Side-chain substitutions in a minibinder for a neurocalcin-like protein

Target, a neurocalcin-like protein from Bilateria: MGKQSSKLKPETLEDLKTQTNFSDAELLEWYKGFLFECPTGELSVEEFRNIYRKLFPHGNAEKFAEHVFRAFDENRDGKLDFREFMCAVGITSRGTVETKAKLAFRIYDLDKDGYITEHEMTEILKAMYKMTRESHKGGLSAEEKTKEIFMKMDKNQDGNLSMQEFIKGVQTDVSILRLLTSASNTG

Starting binder, 66 residues: GRRRRTPRERFRFSMKELAVELFAILKLFLDRPAQDSLARVFVDMLTEDDDEEQRRLARRFERIAQ

In silico complex, binder last:
Amino acid sequence: MGKQSSKLKPETLEDLKTQTNFSDAELLEWYKGFLFECPTGELSVEEFRNIYRKLFPHGNAEKFAEHVFRAFDENRDGKLDFREFMCAVGITSRGTVETKAKLAFRIYDLDKDGYITEHEMTEILKAMYKMTRESHKGGLSAEEKTKEIFMKMDKNQDGNLSMQEFIKGVQTDVSILRLLTSASNTG
Amino acid sequence: GRRRRTPRERFRFSMKELAVELFAILKLFLDRPAQDSLARVFVDMLTEDDDEEQRRLARRFERIAQ
């Protein structure tokens, strides 16, 4: 793959402005930085892991980074182009509670079948625990925390969380709503 | 600081911002001991540079991690 064009296509720029609420200037600055890091115009899973490994050098952030990358990689080609990357950034920074919950769902839904199993959620929790290198003395294991989450959210008790069940669970939890909305305008 | 970030520095800082926002989304699925352990790792990341944008991000993270 050769180098990506240094110019962001106008149709992509307009699409991203609509989807992300970033300005022209913001998107062009992001694009310049993106191309510097990813001259091919695509961010690989290895590059994504490397970035987070350097940001979090005291634990093992690689597995978590892989799961986040997979959630961002909408077309599942193992690479993030600028559009996919900026859509994910837009959701995390400026998204509604619903779009943020959908992103969280995609992080947990490892096989992308529209359902989260207890095994899938447990694997994600284990990946997050690995970032700290600490034993979780006094805290719940990944398996125990998964059971707690499913007991709260799996209303039909089929051992699977659909997108709808997950989003509803997030939307009915006051503590979750506060964090996802950045509800304290405490700045 | 006072100097404009290079494109690479801007991208790296943006990846820090992304990580902070992801923490806000996902911390509610962790018990408190796990939240605290992960927050310490984030604090280390957020004290690497000492410019105004970094300090603002660190203050935002502090509020999120409460």
């Amino acid at each position: 793959m050769g180098k990506q064009s240094s110019k962001l296509k106008p149709e992509t720029l307009e699409d991203l402005k609509t989807q992300t609420n970033f300005s022209d200037a913001e998107l062009l600055e992001w694009y310049k930085g993106f191309l510097f890091e990813c001259p091919t115009g695509e961010l690989s899973v290895e590059e994504f892991r490397n970035i987070y490994r350097k940001l979090f050098p005291h634990g093992n952030a690689e597995k978590f980074a892989e799961h986040v990358f997979r959630a961002f990689d909408e077309n599942r080609d193992g690479k993030l182009d600028f559009r996919e990357f900026m859509c994910a950034v837009g959701i995390t920074s400026r998204g509604t509670v619903e779009t943020k919950a959908k992103l969280a769902f995609r992080i947990y839904d490892l096989d992308k079948d529209g359902y989260i199993t207890e095994h899938e959620m447990t694997e994600i929790l284990k990946a997050m625990y690995k970032m700290t290198r600490e034993s979780h003395k006094g805290g719940l294991s990944a398996e125990e925390k998964t059971k707690e989450i499913f007991m709260k959210m799996d209303k039909n008790q089929d051992g699977n969380l659909s997108m709808q069940e997950f989003i509803k669970g997030v939307q009915t939890d006051v503590s979750i709503l506060r964090l996802l909305t950045s509800a304290s305008n405490t700045g | 600081g006072r100097r404009r970030r290079t494109p690479r520095e801007r991208f790296r800082f943006s990846m820090k911002e992304l990580a902070v926002e992801l923490f806000a989304i996902l911390k509610l699925f962790l018990d408190r001991p796990a939240q605290d352990s992960l927050a310490r790792v984030f604090v280390d990341m957020l004290t690497e540079d000492d410019d105004e944008e970094q300090r603002r991000l660190a203050r935002r993270f502090e509020r999120i991690a409460q």

The site is a long, mostly hydrophobic surface. The binder's first helix runs from target Trp30 and Phe34 toward Tyr108, the following loop lies by target Ile149 and Phe166, and the second helix covers target Phe56 and the stretch around Thr132. All structures and outcomes here are computed, and none has been checked by experiment. Each variant is compared with the reference, the best design up to that point.

If Lys27 to Val and Ile64 to Phe are applied to the starting binder, predicted binding goes down. Lys27 rests on target Leu179, whereas valine only grazes target Met128. Phe64, in the binder's third helix, makes firmer contact with Leu179 than isoleucine did, but the pair is a net loss.

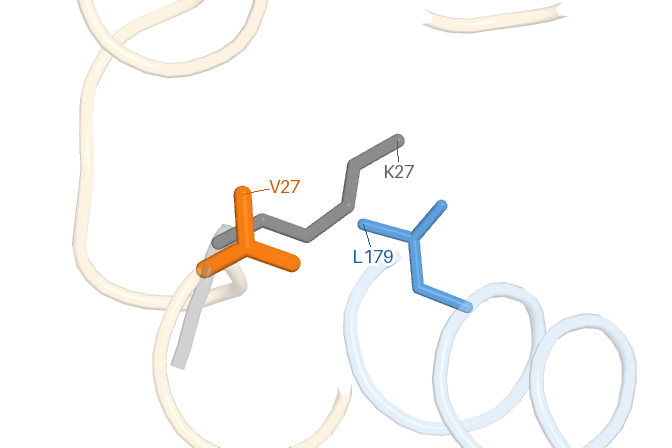
Lys27 to Val beside target Leu179, with the old side chain gray, the new one orange and target residues blue. These views use one predicted model apiece and draw its polar contacts as dashes; the text goes by what most predictions agree on, which may be fewer bonds.

Modelled affinity following Lys16 to Val and Arg40 to Tyr turns out lower. Position 16 moves from target Leu55 to Ile51, and tyrosine gives up the salt bridge from Arg40 to target Glu134. The pose also shifts, pulling binder Met15 off target Phe48 and Tyr52.

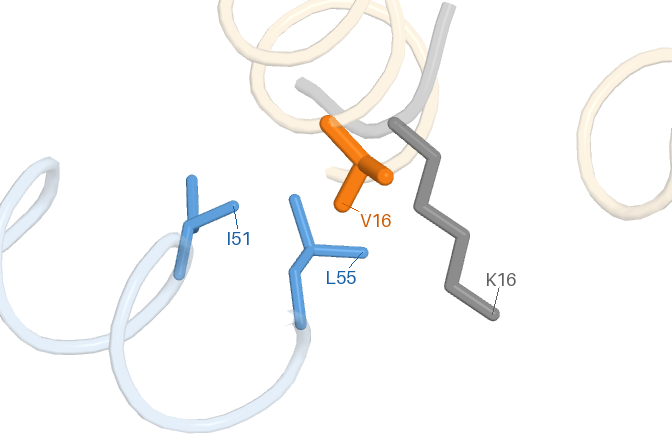
Lys16 to Val, with target Ile51 and Leu55.

The model suggests that Pro7 to Ala and Phe42 to His leave affinity far lower than before. Pro7 lies against target Lys32 and Phe36, and Phe42 against target Phe56. The variant has no reliable placement, so lost nonpolar contact at either position is only a possible cause.

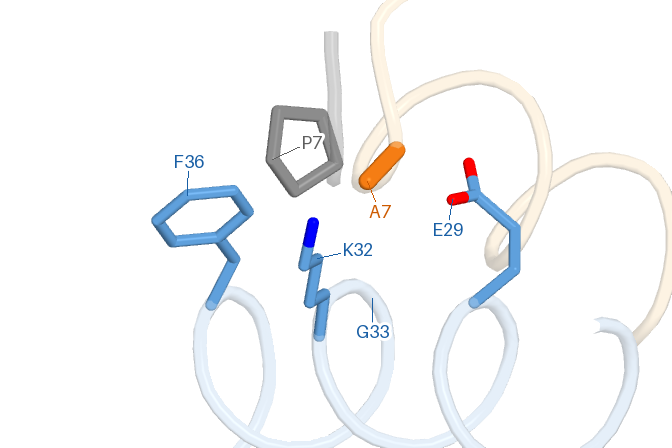
Pro7 to Ala, with target Glu29, Lys32, Gly33 and Phe36.

If Leu18 to Asn and Ser37 to Arg are introduced, binding is predicted to improve. In the first helix, Asn18 trades leucine's packing on target Phe72 and Thr92 for a hydrogen bond to Thr92. In the second, serine touches target Thr132 and hydrogen-bonds to Glu134, while the longer arginine lies along Glu134 and His136 and bonds to the backbone of Lys137. These polar contacts seem to outweigh the loss of binder contacts with target Tyr52. Both substitutions enter the reference.

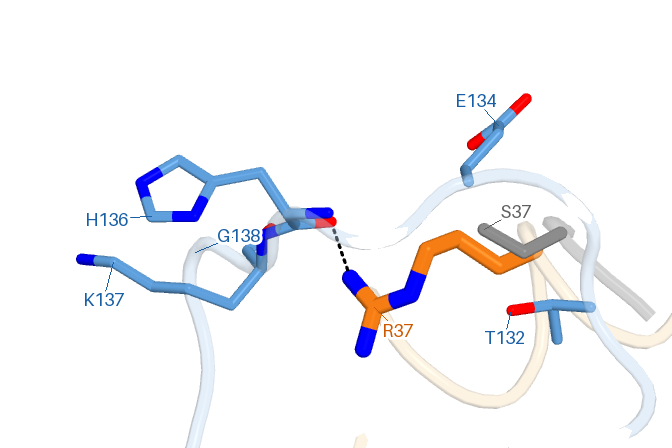
Ser37 to Arg, with target Thr132, Glu134, His136, Lys137 and Gly138.

With Ile25 to Thr and Leu28 to Met, computed binding goes down. The smaller, more polar threonine leaves target Lys100 and Ala104 for Leu180. Met28 keeps leucine's contacts with target Val170 and Ile176 but misses Asp173. Poorer filling around the end of the first helix may be responsible.

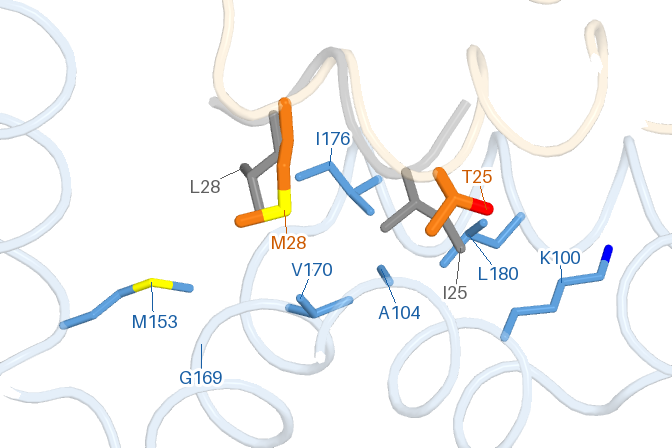
Ile25 to Thr and Leu28 to Met, with target Lys100, Ala104, Val170, Ile176 and Leu180.

Predicted affinity after Asn18 to Arg and Arg40 to Lys turns out lower. Arg18 preserves the hydrogen bond to target Thr92 and adds contact with Val89. Lys40 keeps its charge but hardly reaches target Glu134, and binder Arg37 slips off that residue too. As with tyrosine at position 40, the missing salt bridge is a plausible cost.

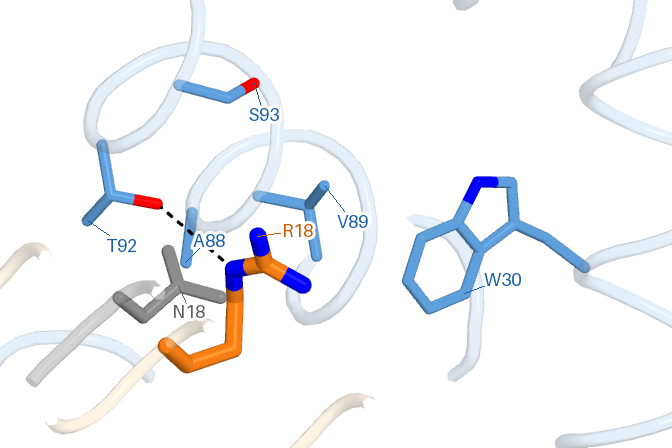
Asn18 to Arg, with target Trp30, Ala88, Val89, Thr92 and Ser93.

The model suggests that Arg12 to Met and Ser14 to Leu leave affinity higher than before. Arg12 forms a salt bridge with target Glu37 but sits near the like charge of Lys54. Neutral methionine instead lies on target Ile51, Lys54 and Leu55. Leucine extends serine's contact with target Trp30 to Met86 and Val89. Less repulsion and more buried nonpolar surface probably both help, and the pair is carried forward.

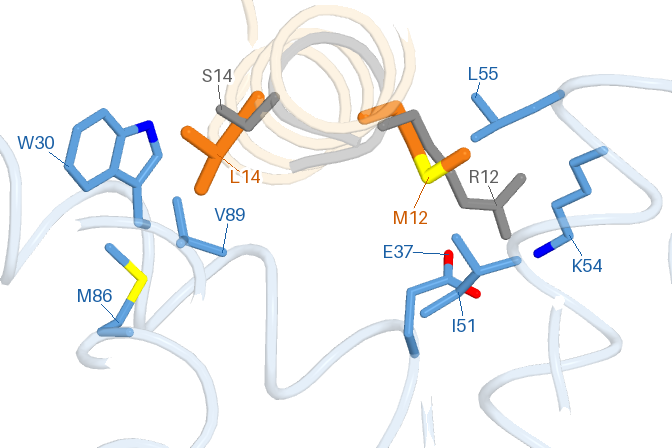
Arg12 to Met and Ser14 to Leu, with target Trp30, Glu37, Ile51, Lys54, Leu55, Met86 and Val89.

If Leu26 to Glu, Leu28 to Pro and Val41 to Pro are introduced, modelled binding improves. Glu26 loses leucine's contact with target Phe64, but stays against Tyr108 and Met128 and gains a hydrogen bond to the tyrosine. In the loop, Pro28 keeps target Ile176 and exchanges Val170 for Leu179. Pro41 touches target Phe56 and Thr132 just as valine did. The hydrogen bond or a stiffer backbone could account for the gain, and all three join the reference.

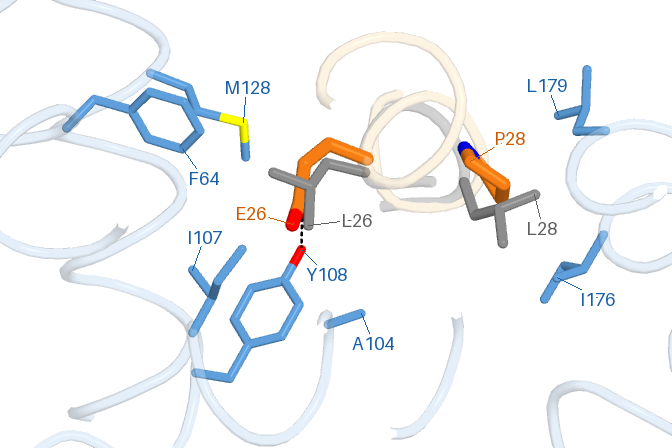
Leu26 to Glu and Leu28 to Pro, with target Phe64, Tyr108, Met128, Ile176 and Leu179.

Applying Glu21 to His, Leu22 to Trp and Glu26 to Trp sends predicted binding sharply down. His21 stays by target Thr92 and Ser93 and bonds to the Thr92 backbone. Trp22 spreads beyond leucine's partners, target Val68 and Thr92, to Phe64, Phe72, Leu103, Ala104 and Ile107. Trp26 also meets Phe64 and Ile107 but drops the bond to target Tyr108, from which binder Phe29 separates as well. Despite the wider contact, two tryptophans may crowd this pocket.

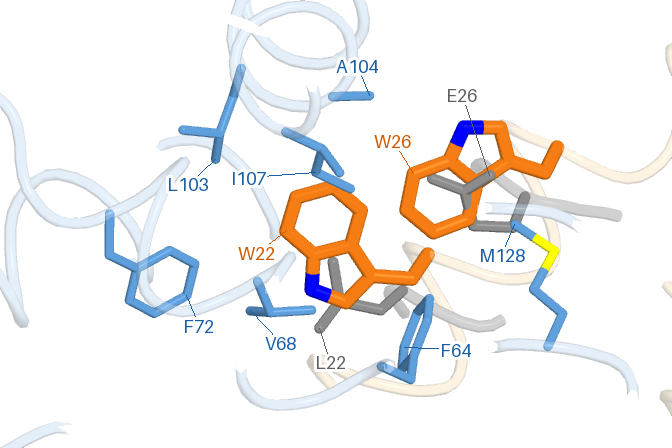
Leu22 to Trp and Glu26 to Trp, with target Phe64, Val68, Phe72, Leu103, Ala104, Ile107 and Met128.

Computed affinity following Phe11 to Val and Leu30 to Ile turns out far lower, with no dependable pose. Phe11 sits among target Gly33, Phe34, Glu37 and Phe85, a space that valine is probably too small to fill. Leu30 only brushes the target around Met128 and Tyr129, though a branched isoleucine could disturb the binder's loop.

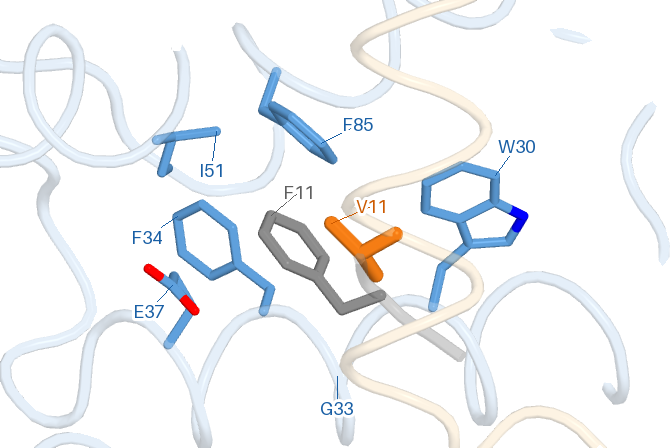
Phe11 to Val, with target Trp30, Gly33, Phe34, Glu37, Ile51 and Phe85.

The model suggests that Phe11 to Glu, Lys27 to Arg and Met45 to Phe leave affinity far lower, again without a credible pose. Glutamate would put a negative charge in the same aromatic pocket, next to target Glu37. The other substitutions alter residues that lie on target Leu179 (Lys27) and on Leu55 and Phe56 (Met45), so the cause cannot be isolated.

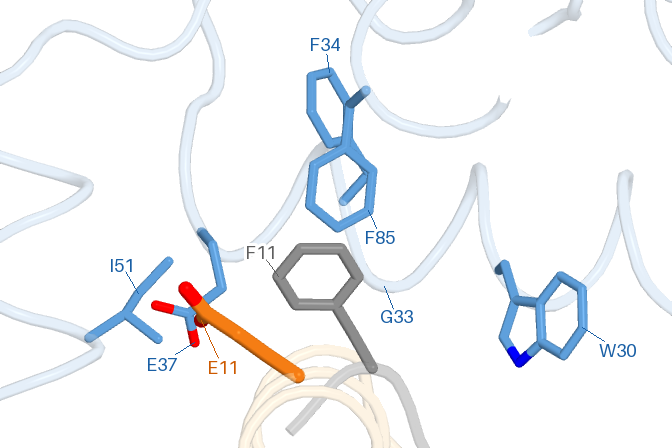
Phe11 to Glu laid onto the reference pose, with target Trp30, Gly33, Phe34, Glu37, Ile51 and Phe85.

If Ala24 to Leu and Leu30 to Arg are introduced, binding is expected to weaken greatly, and the complex becomes uncertain. Ala24 only skims target Leu180, and Leu30 is similarly peripheral. Their contacts do not explain so large a drop.

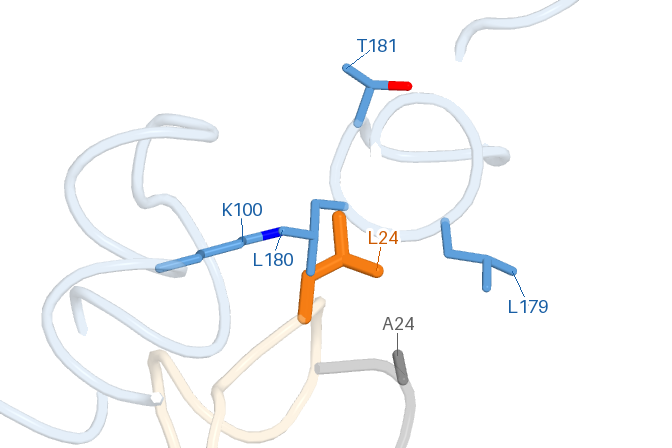
Ala24 to Leu laid onto the reference pose, with target Lys100, Leu179, Leu180 and Thr181.

With Pro7 to Glu and Ala24 to Tyr, predicted binding goes far down. Glu7 keeps proline's contact with target Lys32 but loses Phe36, while Tyr24 engages target Leu180 no better than alanine. Further away, binder Arg37 loses a bond to the backbone of target Gly138, and binder Leu38 leaves target Met131. These modest changes only partly explain the result.

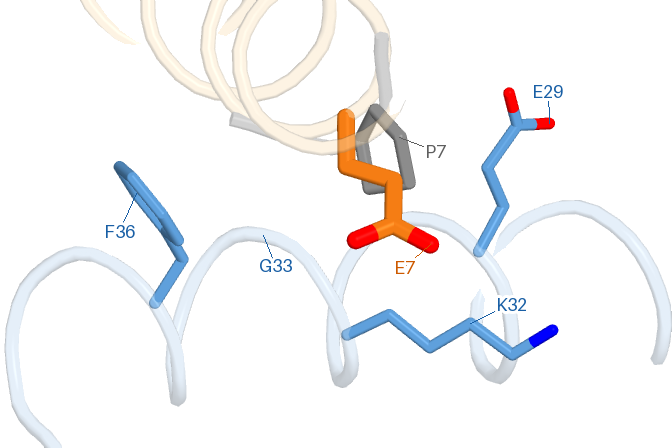
Pro7 to Glu, with target Glu29, Lys32, Gly33 and Phe36.

Modelled affinity following Phe11 to Tyr, Leu14 to Phe and Pro41 to His turns out lower. Tyr11 stays in the pocket but exchanges target Phe85 for Ile51, perhaps to accommodate its hydroxyl. Phe14 adds target Val89 to leucine's current partners, Trp30 and Met86. His41 keeps target Phe56 and bonds to the Leu55 backbone but leaves Thr132. Binder Met12 and Ala19 also lose contacts, suggesting that the larger rings fit less neatly.

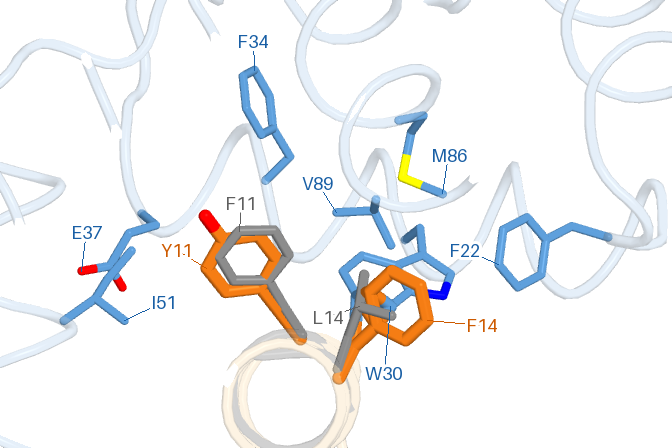
Phe11 to Tyr and Leu14 to Phe, with target Phe22, Trp30, Phe34, Glu37, Ile51, Met86 and Val89.

The model suggests that Thr6 to Ser, Phe29 to Gln and Phe42 to Leu leave affinity far lower, with no trustworthy pose. Thr6 has no stable target contact. Phe29 sits against target Tyr108, Ile149 and Phe166, and Phe42 against target Phe56 and Met131, so removing these rings is the likelier cause.

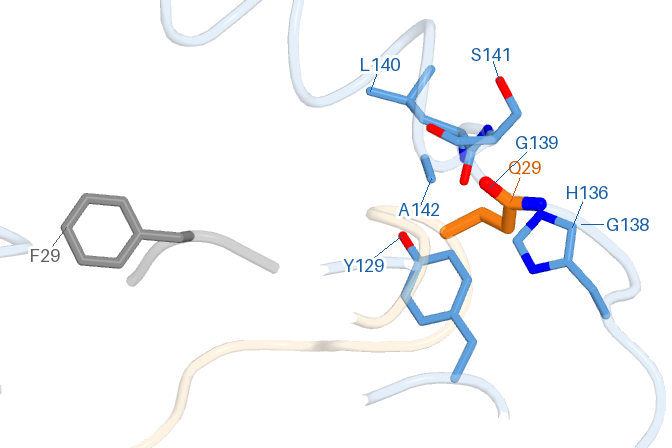
Phe29 to Gln laid onto the reference pose, with target Tyr129, His136 and Gly138 through Ala142.

The best design carries Met12, Leu14, Asn18, Glu26, Pro28, Arg37 and Pro41. It has a confidently modelled interface and is predicted to bind far better than the starting binder.

Final binder: GRRRRTPRERFMFLMKENAVELFAIEKPFLDRPAQDRLARPFVDMLTEDDDEEQRRLARRFERIAQ

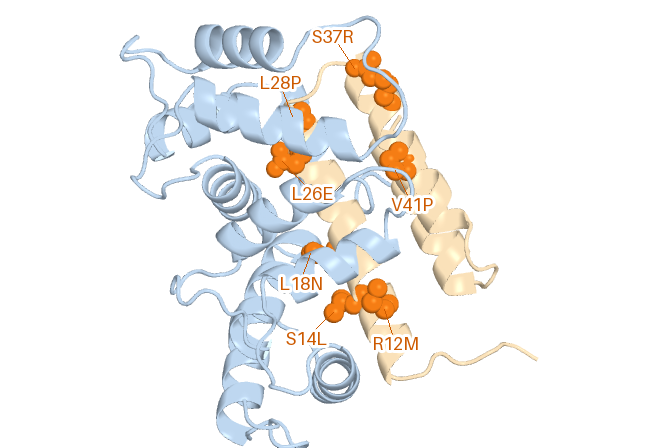
The final complex, with the target pale blue, the binder pale orange and side chains that differ from the start as orange spheres.

Since every variant combines substitutions, preferences at single positions are inferences. The predictions favor phenylalanine at binder positions 11, 29 and 42, facing target Phe34 and Phe85, Tyr108 and Phe166, and Phe56 respectively. Around these anchors they favor medium-sized nonpolar side chains at 12, 14, 22 and 25, and proline at 7, 28 and 41. Polar residues suit places with a hydrogen-bonding partner: binder Asn18 with target Thr92, Glu26 with target Tyr108, and Arg37 with the target loop from His136 to Gly138. Binder Lys27, Leu30 and Arg40 are best left alone. The predictions argue against shrinking the aromatic anchors or making them polar, placing positive charge near target Lys54, enlarging binder Ala24, and putting tryptophans together at 22 and 26.